# Mutational analysis of a nanobody designed against deoxyxylulose-5-phosphate synthase

The target was deoxyxylulose-5-phosphate synthase from Actinomycetes.

Target sequence: MPHRFAHVCLDCRISLKLARYDERGGERGHRCPRCREALVCAGDAFAAPPRRDVDAWRVVGALLAAGVDFRQACCGCGPGYRPRTLREVRERTERARRTGEPLGRALRTPQAARVPMAKVA

Starting nanobody, numbered sequentially along the chain: QVQLQESGGGLVQAGGSLRLSCAASGYLKIPQSIGWYRQAPGKEREFVAAIDIVEITYYADSVKGRFTISRDNAKNTVYLQMNSLKPEDTAVYYCAAERIGPYGTETYWGQGTQVTVSS

All structures and effects on binding were computed, and none was tested by experiment.

(1) The binder mutations P102L and Y103T, both in CDR3, were predicted to diminish binding relative to the starting design. P102 had rested against target A38, while Y103 had only grazed target E27. The variant could not be placed reliably on the target. Losing the rigid proline may have loosened the loop, but its effect was not separated from that of losing the aromatic ring.

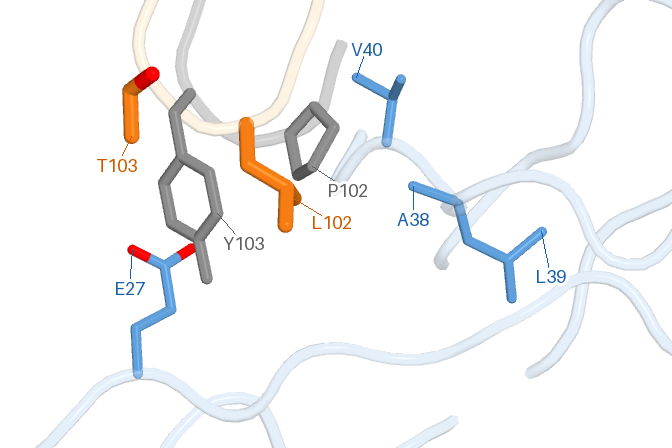
P102L and Y103T near target E27, A38, L39 and V40, with old side chains in gray, new ones in orange and target residues in blue. Only one of the repeated predictions is pictured each time, with dashes for its possible hydrogen bonds; a bond that most other predictions lack is treated as absent in the text.

(2) With Y27F in CDR1, E55R in CDR2, and R99F and P102L in CDR3, the modelled interaction became much weaker, and no dependable complex emerged. Y27 had hydrogen-bonded to target E37 and R99 had formed a salt bridge with target D11, roles that a phenylalanine side chain cannot fill. E55R also introduced a positive charge near target R58. Any of these changes could have contributed.

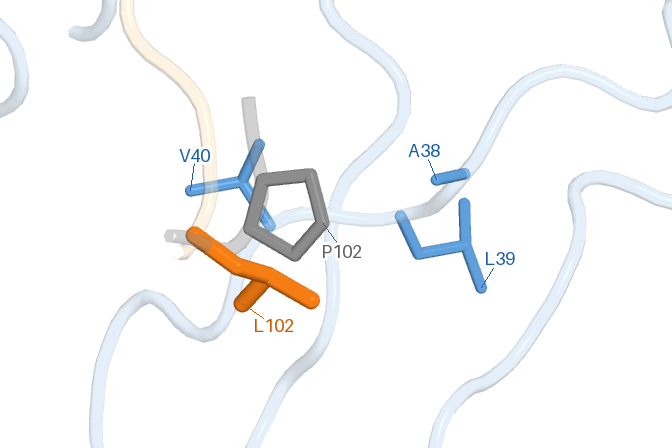
P102L, overlaid on the earlier pose, with target A38, L39 and V40.

(3) L28F, in CDR1, was predicted to be roughly neutral. The leucine had made marginal contact with target D11, and the phenylalanine found no consistent partner. The larger hydrophobic group apparently had nothing to bury itself against, and the starting design was retained.

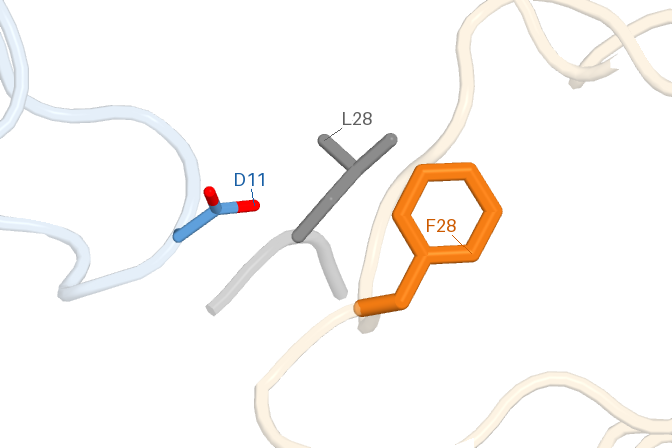
L28F beside target D11.

(4) The variant carrying Y27N in CDR1, I53Q and V54W in CDR2, and P102M in CDR3 was far less likely to bind, by the model. I53 had lain against target R58 and A62, and V54 against L86 and V89 of another target helix. The new contacts were uncertain, but a polar amide and a bulky indole may have fitted poorly where aliphatic side chains had met these helices.

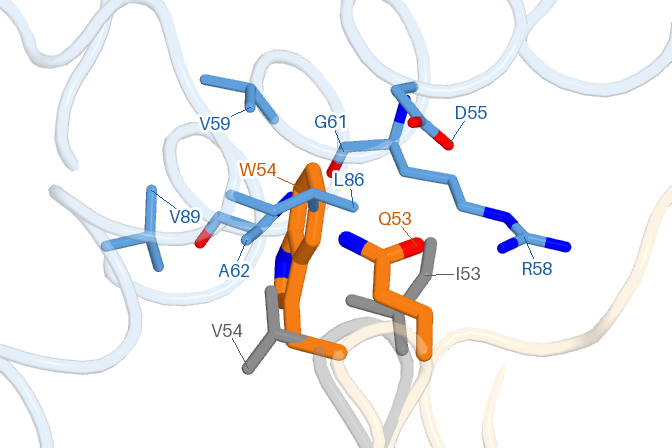
V54W and I53Q, overlaid on the earlier pose, with target R58, A62, L86 and V89.

(5) Combining I53Y in CDR2 with I100V in CDR3 was predicted to be strongly deleterious. I100 had covered a nonpolar patch formed by target V40, G61, L64 and A65, and the variant had no well-defined binding mode. Valine, one carbon smaller, may have underfilled that patch, or tyrosine may have crowded the target helix at R58 and A62.

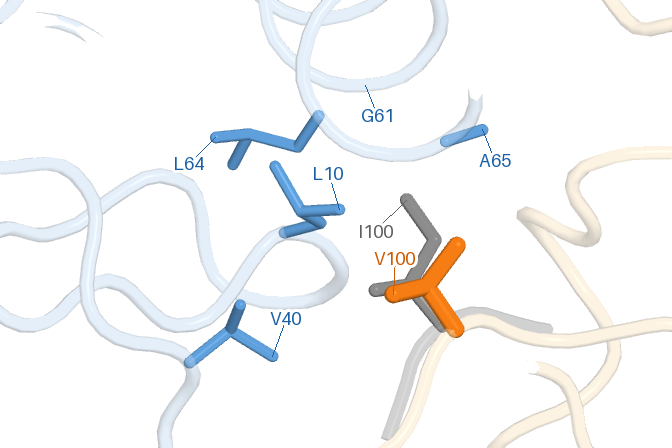
I100V, overlaid on the earlier pose, with target L10, V40, G61, L64 and A65.

(6) L28Y and Q32Y in CDR1, together with I53T and I100W, greatly weakened the modelled interaction and left its geometry unresolved. Binder Q32 and I100 had both touched target A65. Small residues such as alanine let a partner approach a helix closely, so two large aromatic groups may have been hard to accommodate there. Threonine also offered less hydrophobic surface at position 53.

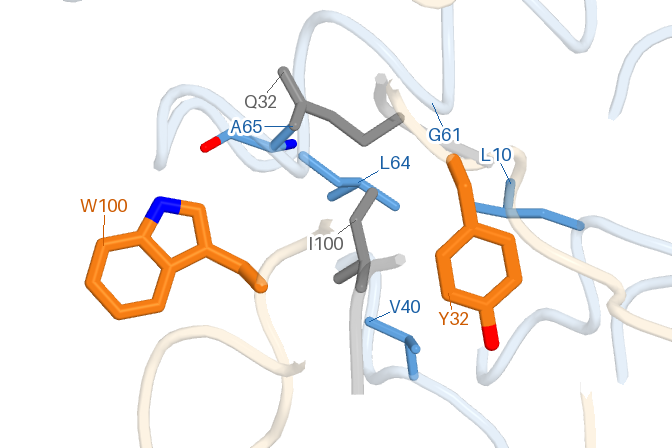
I100W and Q32Y, overlaid on the earlier pose, with target L10, V40, G61, L64 and A65.

(7) Y27N alone, in CDR1, was predicted to boost binding. The tyrosine had packed against target E37 and hydrogen-bonded to it, whereas the asparagine only brushed target D11 and E37. These contacts did not explain the gain, although they suggested that the tyrosine ring was dispensable. This variant became the best design so far, even though the same mutation had fared poorly in the company of three others in variant 4.

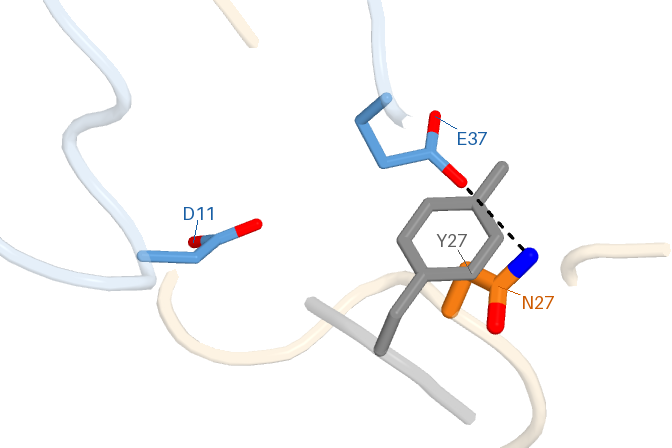
Y27N with target D11 and E37.

(8) When Q32I in CDR1 and R99K in CDR3 were added, the modelled interaction grew much stronger. Q32 had contacted target G61 and A65, and I32 kept the A65 contact. K99 formed salt bridges with target D11 and E37, as R99 had in the preceding design. Elsewhere, binder L28 and K29 gained backbone hydrogen bonds to target D11, and binder I30 reached target L10. Binder T57 lost its backbone hydrogen bond to target R97, and I100 lost contact with target A65. A better seating of CDR1 around D11 may have outweighed these losses, but neither mutation could be credited alone. Both were carried forward.

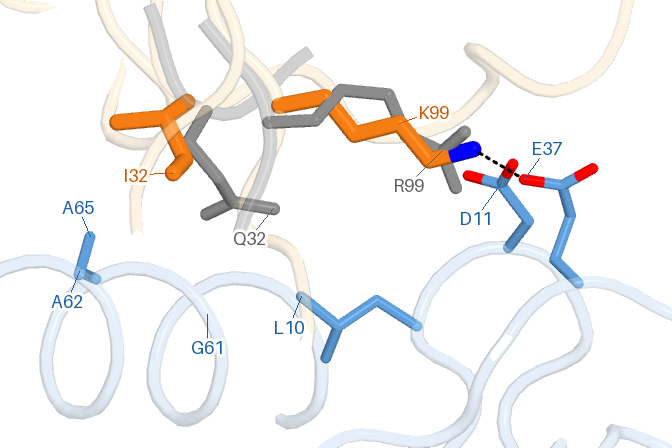
Q32I and R99K with target L10, D11, E37, G61, A62 and A65.

(9) L28I, V54I, Y58W and I100R, spread over all three CDRs, were predicted to diminish binding sharply relative to the best design so far. Binder V54 had fitted against target L86, V89 and R90, Y58 against target R97, and I100 against target L10, V40 and L64. No reliable arrangement was obtained for the variant. Placing a charged arginine on a hydrophobic patch was a plausible cause, as was the extra bulk in CDR2.

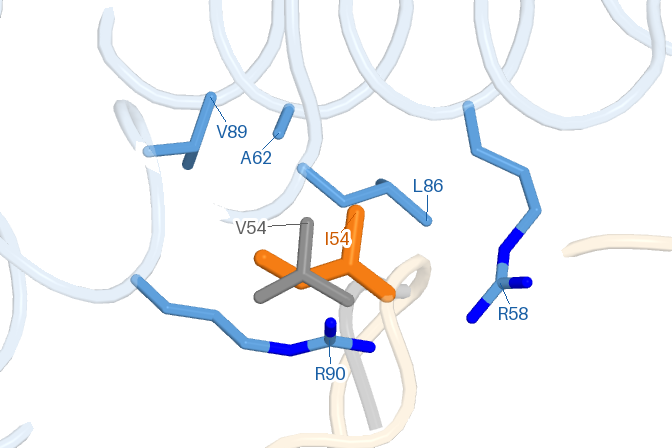
V54I with target R58, A62, L86, V89 and R90.

(10) The combination of I32K in CDR1, E55D and T57L in CDR2, and P102R in CDR3 was predicted to be beneficial. K32 still touched target A65, D55 preserved the salt bridge to target R58 without the glutamate's packing, and position 57 remained without a stable partner. R102 kept the contact with target A38 and added a hydrogen bond to the backbone of target R28, the kind of link a long donor side chain can reach. Binder I30 gained target W57 but lost L10 and its backbone bond to D11, while binder I100 exchanged target V40 for G61 and A65. The new bond from R102 may have helped, though it was not isolated here. All four mutations were kept in the new best design so far.

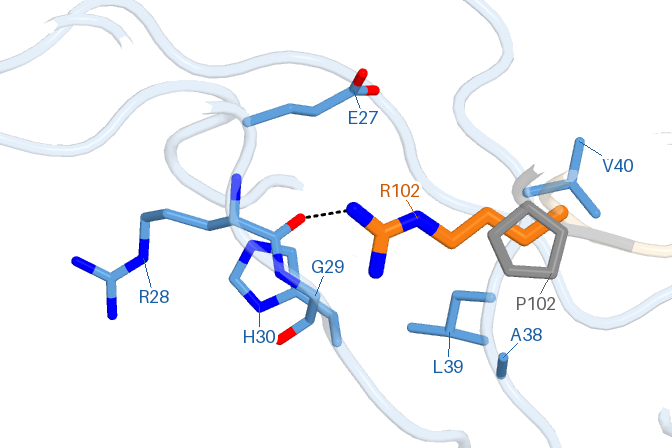
P102R with target E27, R28, G29, H30 and A38.

(11) I53D and I56K, both in CDR2, made the nanobody much less likely to bind, by the model. I53 had packed against target R58, G61 and A62, with a backbone hydrogen bond to R58, and I56 had lain along target R90, T93 and E94. The variant did not settle into a clear position. Although each new charge had an opposite charge nearby, these helices seemed to favor nonpolar packing, which the carbon stems of arginine and glutamate can support.

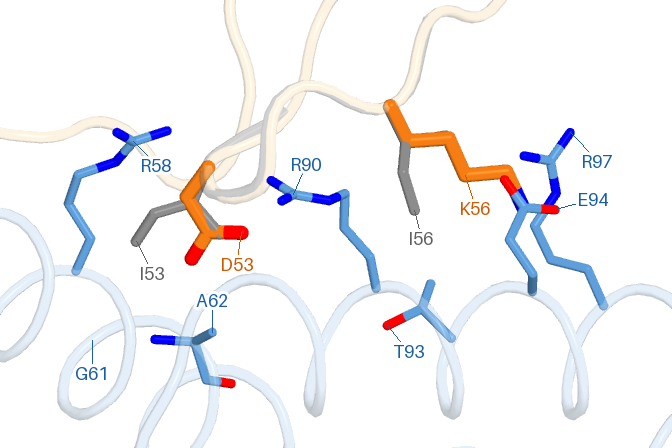
I53D and I56K, overlaid on the earlier pose, with target R58, A62, R90, T93 and E94.

(12) The single CDR2 mutation V54D was predicted to be severely deleterious. Valine had nestled against target L86, V89 and R90 while its backbone hydrogen-bonded to R90; with aspartate, no trustworthy complex was found. Burying a carboxylate against leucine and valine probably cost more in lost hydration than the neighboring arginine could repay.

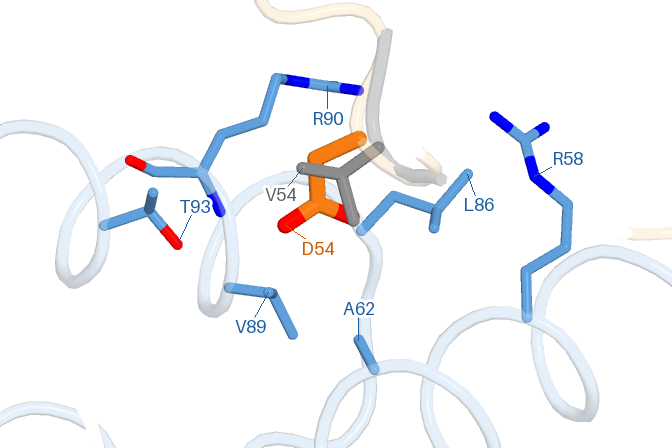
V54D, overlaid on the earlier pose, with target L86, V89, R90 and T93.

(13) With R102W in CDR3, the modelled interaction became weaker. Tryptophan spread over target E27, R28 and G29, but gave up the arginine's hydrogen bond to the R28 backbone and its contact with target A38. Binder I30 also shifted from target R13 to L10. Broader packing on this loop apparently did not replace the arginine's particular interactions.

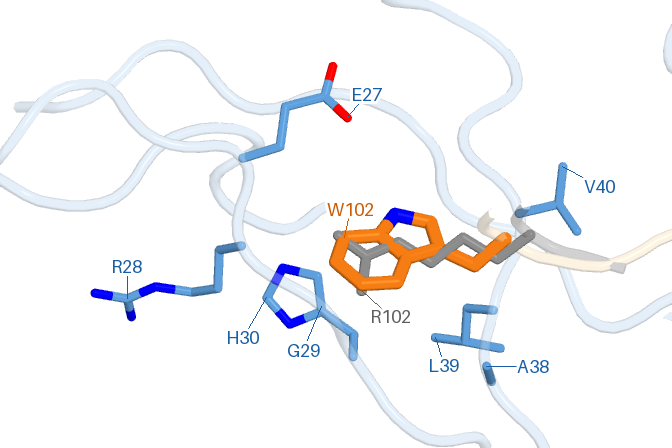
R102W with target E27, R28, G29, H30 and A38.

(14) For N27R in CDR1, V54Q and I56Q in CDR2, and K99Y in CDR3, a large drop in binding was predicted, and the new contacts could not be assigned. K99Y removed the charge that had paired with target D11 and E37, while N27R replaced a residue that by now hydrogen-bonded to E37. The two glutamines put polar groups where aliphatic ones had met the target helix spanning L86 to E94. Both the charged and the hydrophobic anchors may therefore have suffered.

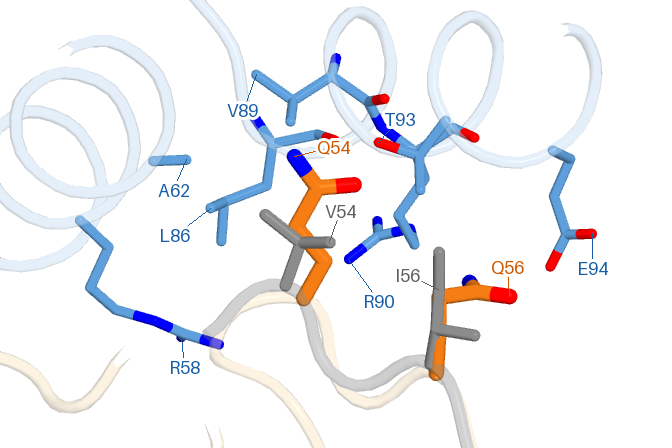
V54Q and I56Q, overlaid on the earlier pose, with target L86, V89, R90, T93 and E94.

(15) N27H, in CDR1, left predicted binding essentially unchanged. Histidine stayed against target E37 without the asparagine's hydrogen bond, and binder I30 moved from target R13 to L10. As in variant 7, a hydrogen bond from position 27 appeared to matter little. Asparagine was retained.

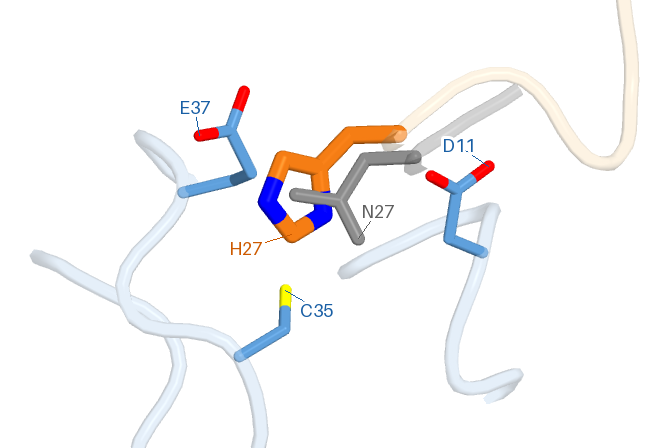
N27H with target D11, C35 and E37.

(16) L28T and K29N in CDR1, L57D in CDR2 and I100R in CDR3 gave a variant that the model rated far less likely to bind and could not position with confidence. L28 and K29 had held target D11 through their backbones, L57 had lacked a stable contact, and I100 had covered target L10, G61 and A65. As in variant 9, arginine on this nonpolar surface was a likely liability, though I100R was never tested alone.

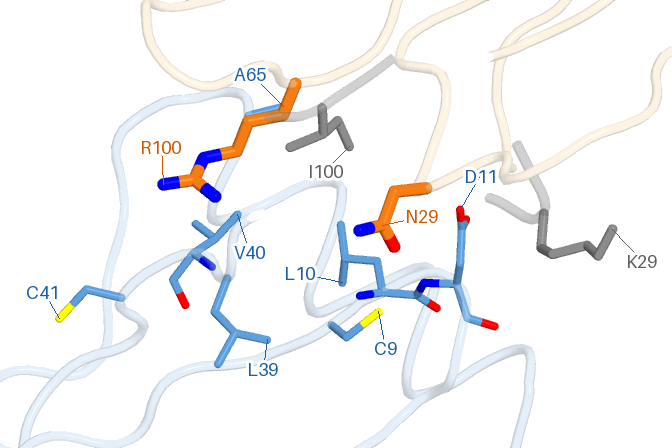
I100R and K29N, overlaid on the earlier pose, with target L10, D11, V40 and A65.

(17) R102T, in CDR3, was predicted to diminish binding. Threonine hydrogen-bonded to the backbone of target L39 instead of R28 and lost the contact with target A38, while binder I30 again traded target R13 for L10. Together with variant 13, this suggested that arginine's combination of reach and hydrogen bonding suited the site better than either bulk or a short polar group.

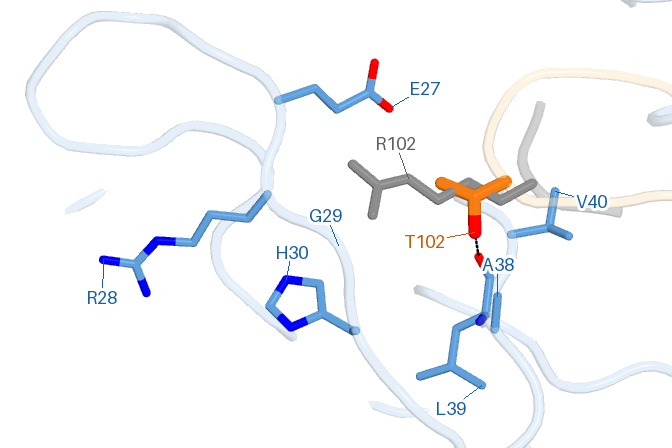
R102T with target R28, A38, L39 and V40.

The best design overall was variant 10, which carried Y27N, Q32K, E55D, T57L, R99K and P102R. It was predicted to bind much more strongly than the starting design, and its interface was modelled with confidence.

Final sequence: QVQLQESGGGLVQAGGSLRLSCAASGNLKIPKSIGWYRQAPGKEREFVAAIDIVDILYYADSVKGRFTISRDNAKNTVYLQMNSLKPEDTAVYYCAAEKIGRYGTETYWGQGTQVTVSS

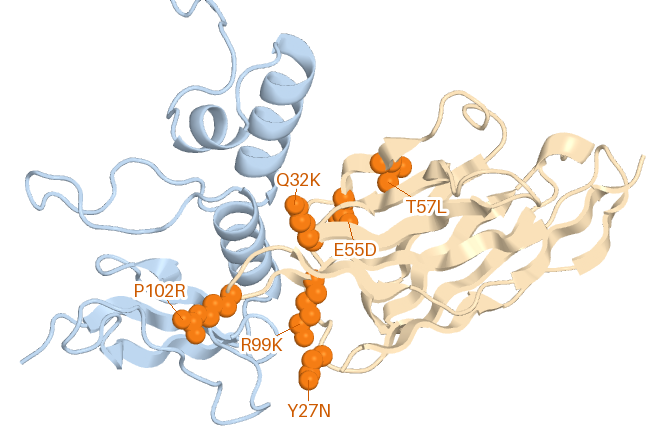
The final complex, with the target in pale blue, the binder in pale orange and side chains that differ from the start as orange spheres.

The predictions favored a binder that met the target's helices with aliphatic side chains: I53 against target R58, G61 and A62; V54 against L86, V89 and R90; I56 against R90, T93 and E94; and I100 against G61, A65 and the nearby loop residue L10. The evidence was most direct for V54, since the others were changed only in combinations.

Around this core, the predictions favored matched polar groups. Binder K99 paired with target D11 and E37, the CDR1 backbone at positions 28 and 29 bonded to target D11, an acidic residue at 55 paired with target R58, and arginine at 102 reached the backbone of target R28. Binder position 27 did best with asparagine or histidine, whereas position 28 tolerated phenylalanine and position 32 accommodated isoleucine or lysine. By the model, the changes to avoid were a negative charge at 54, tryptophan or threonine in place of R102, and combinations that removed the positive charge at 99 or put charged, polar or bulky aromatic side chains into the aliphatic core.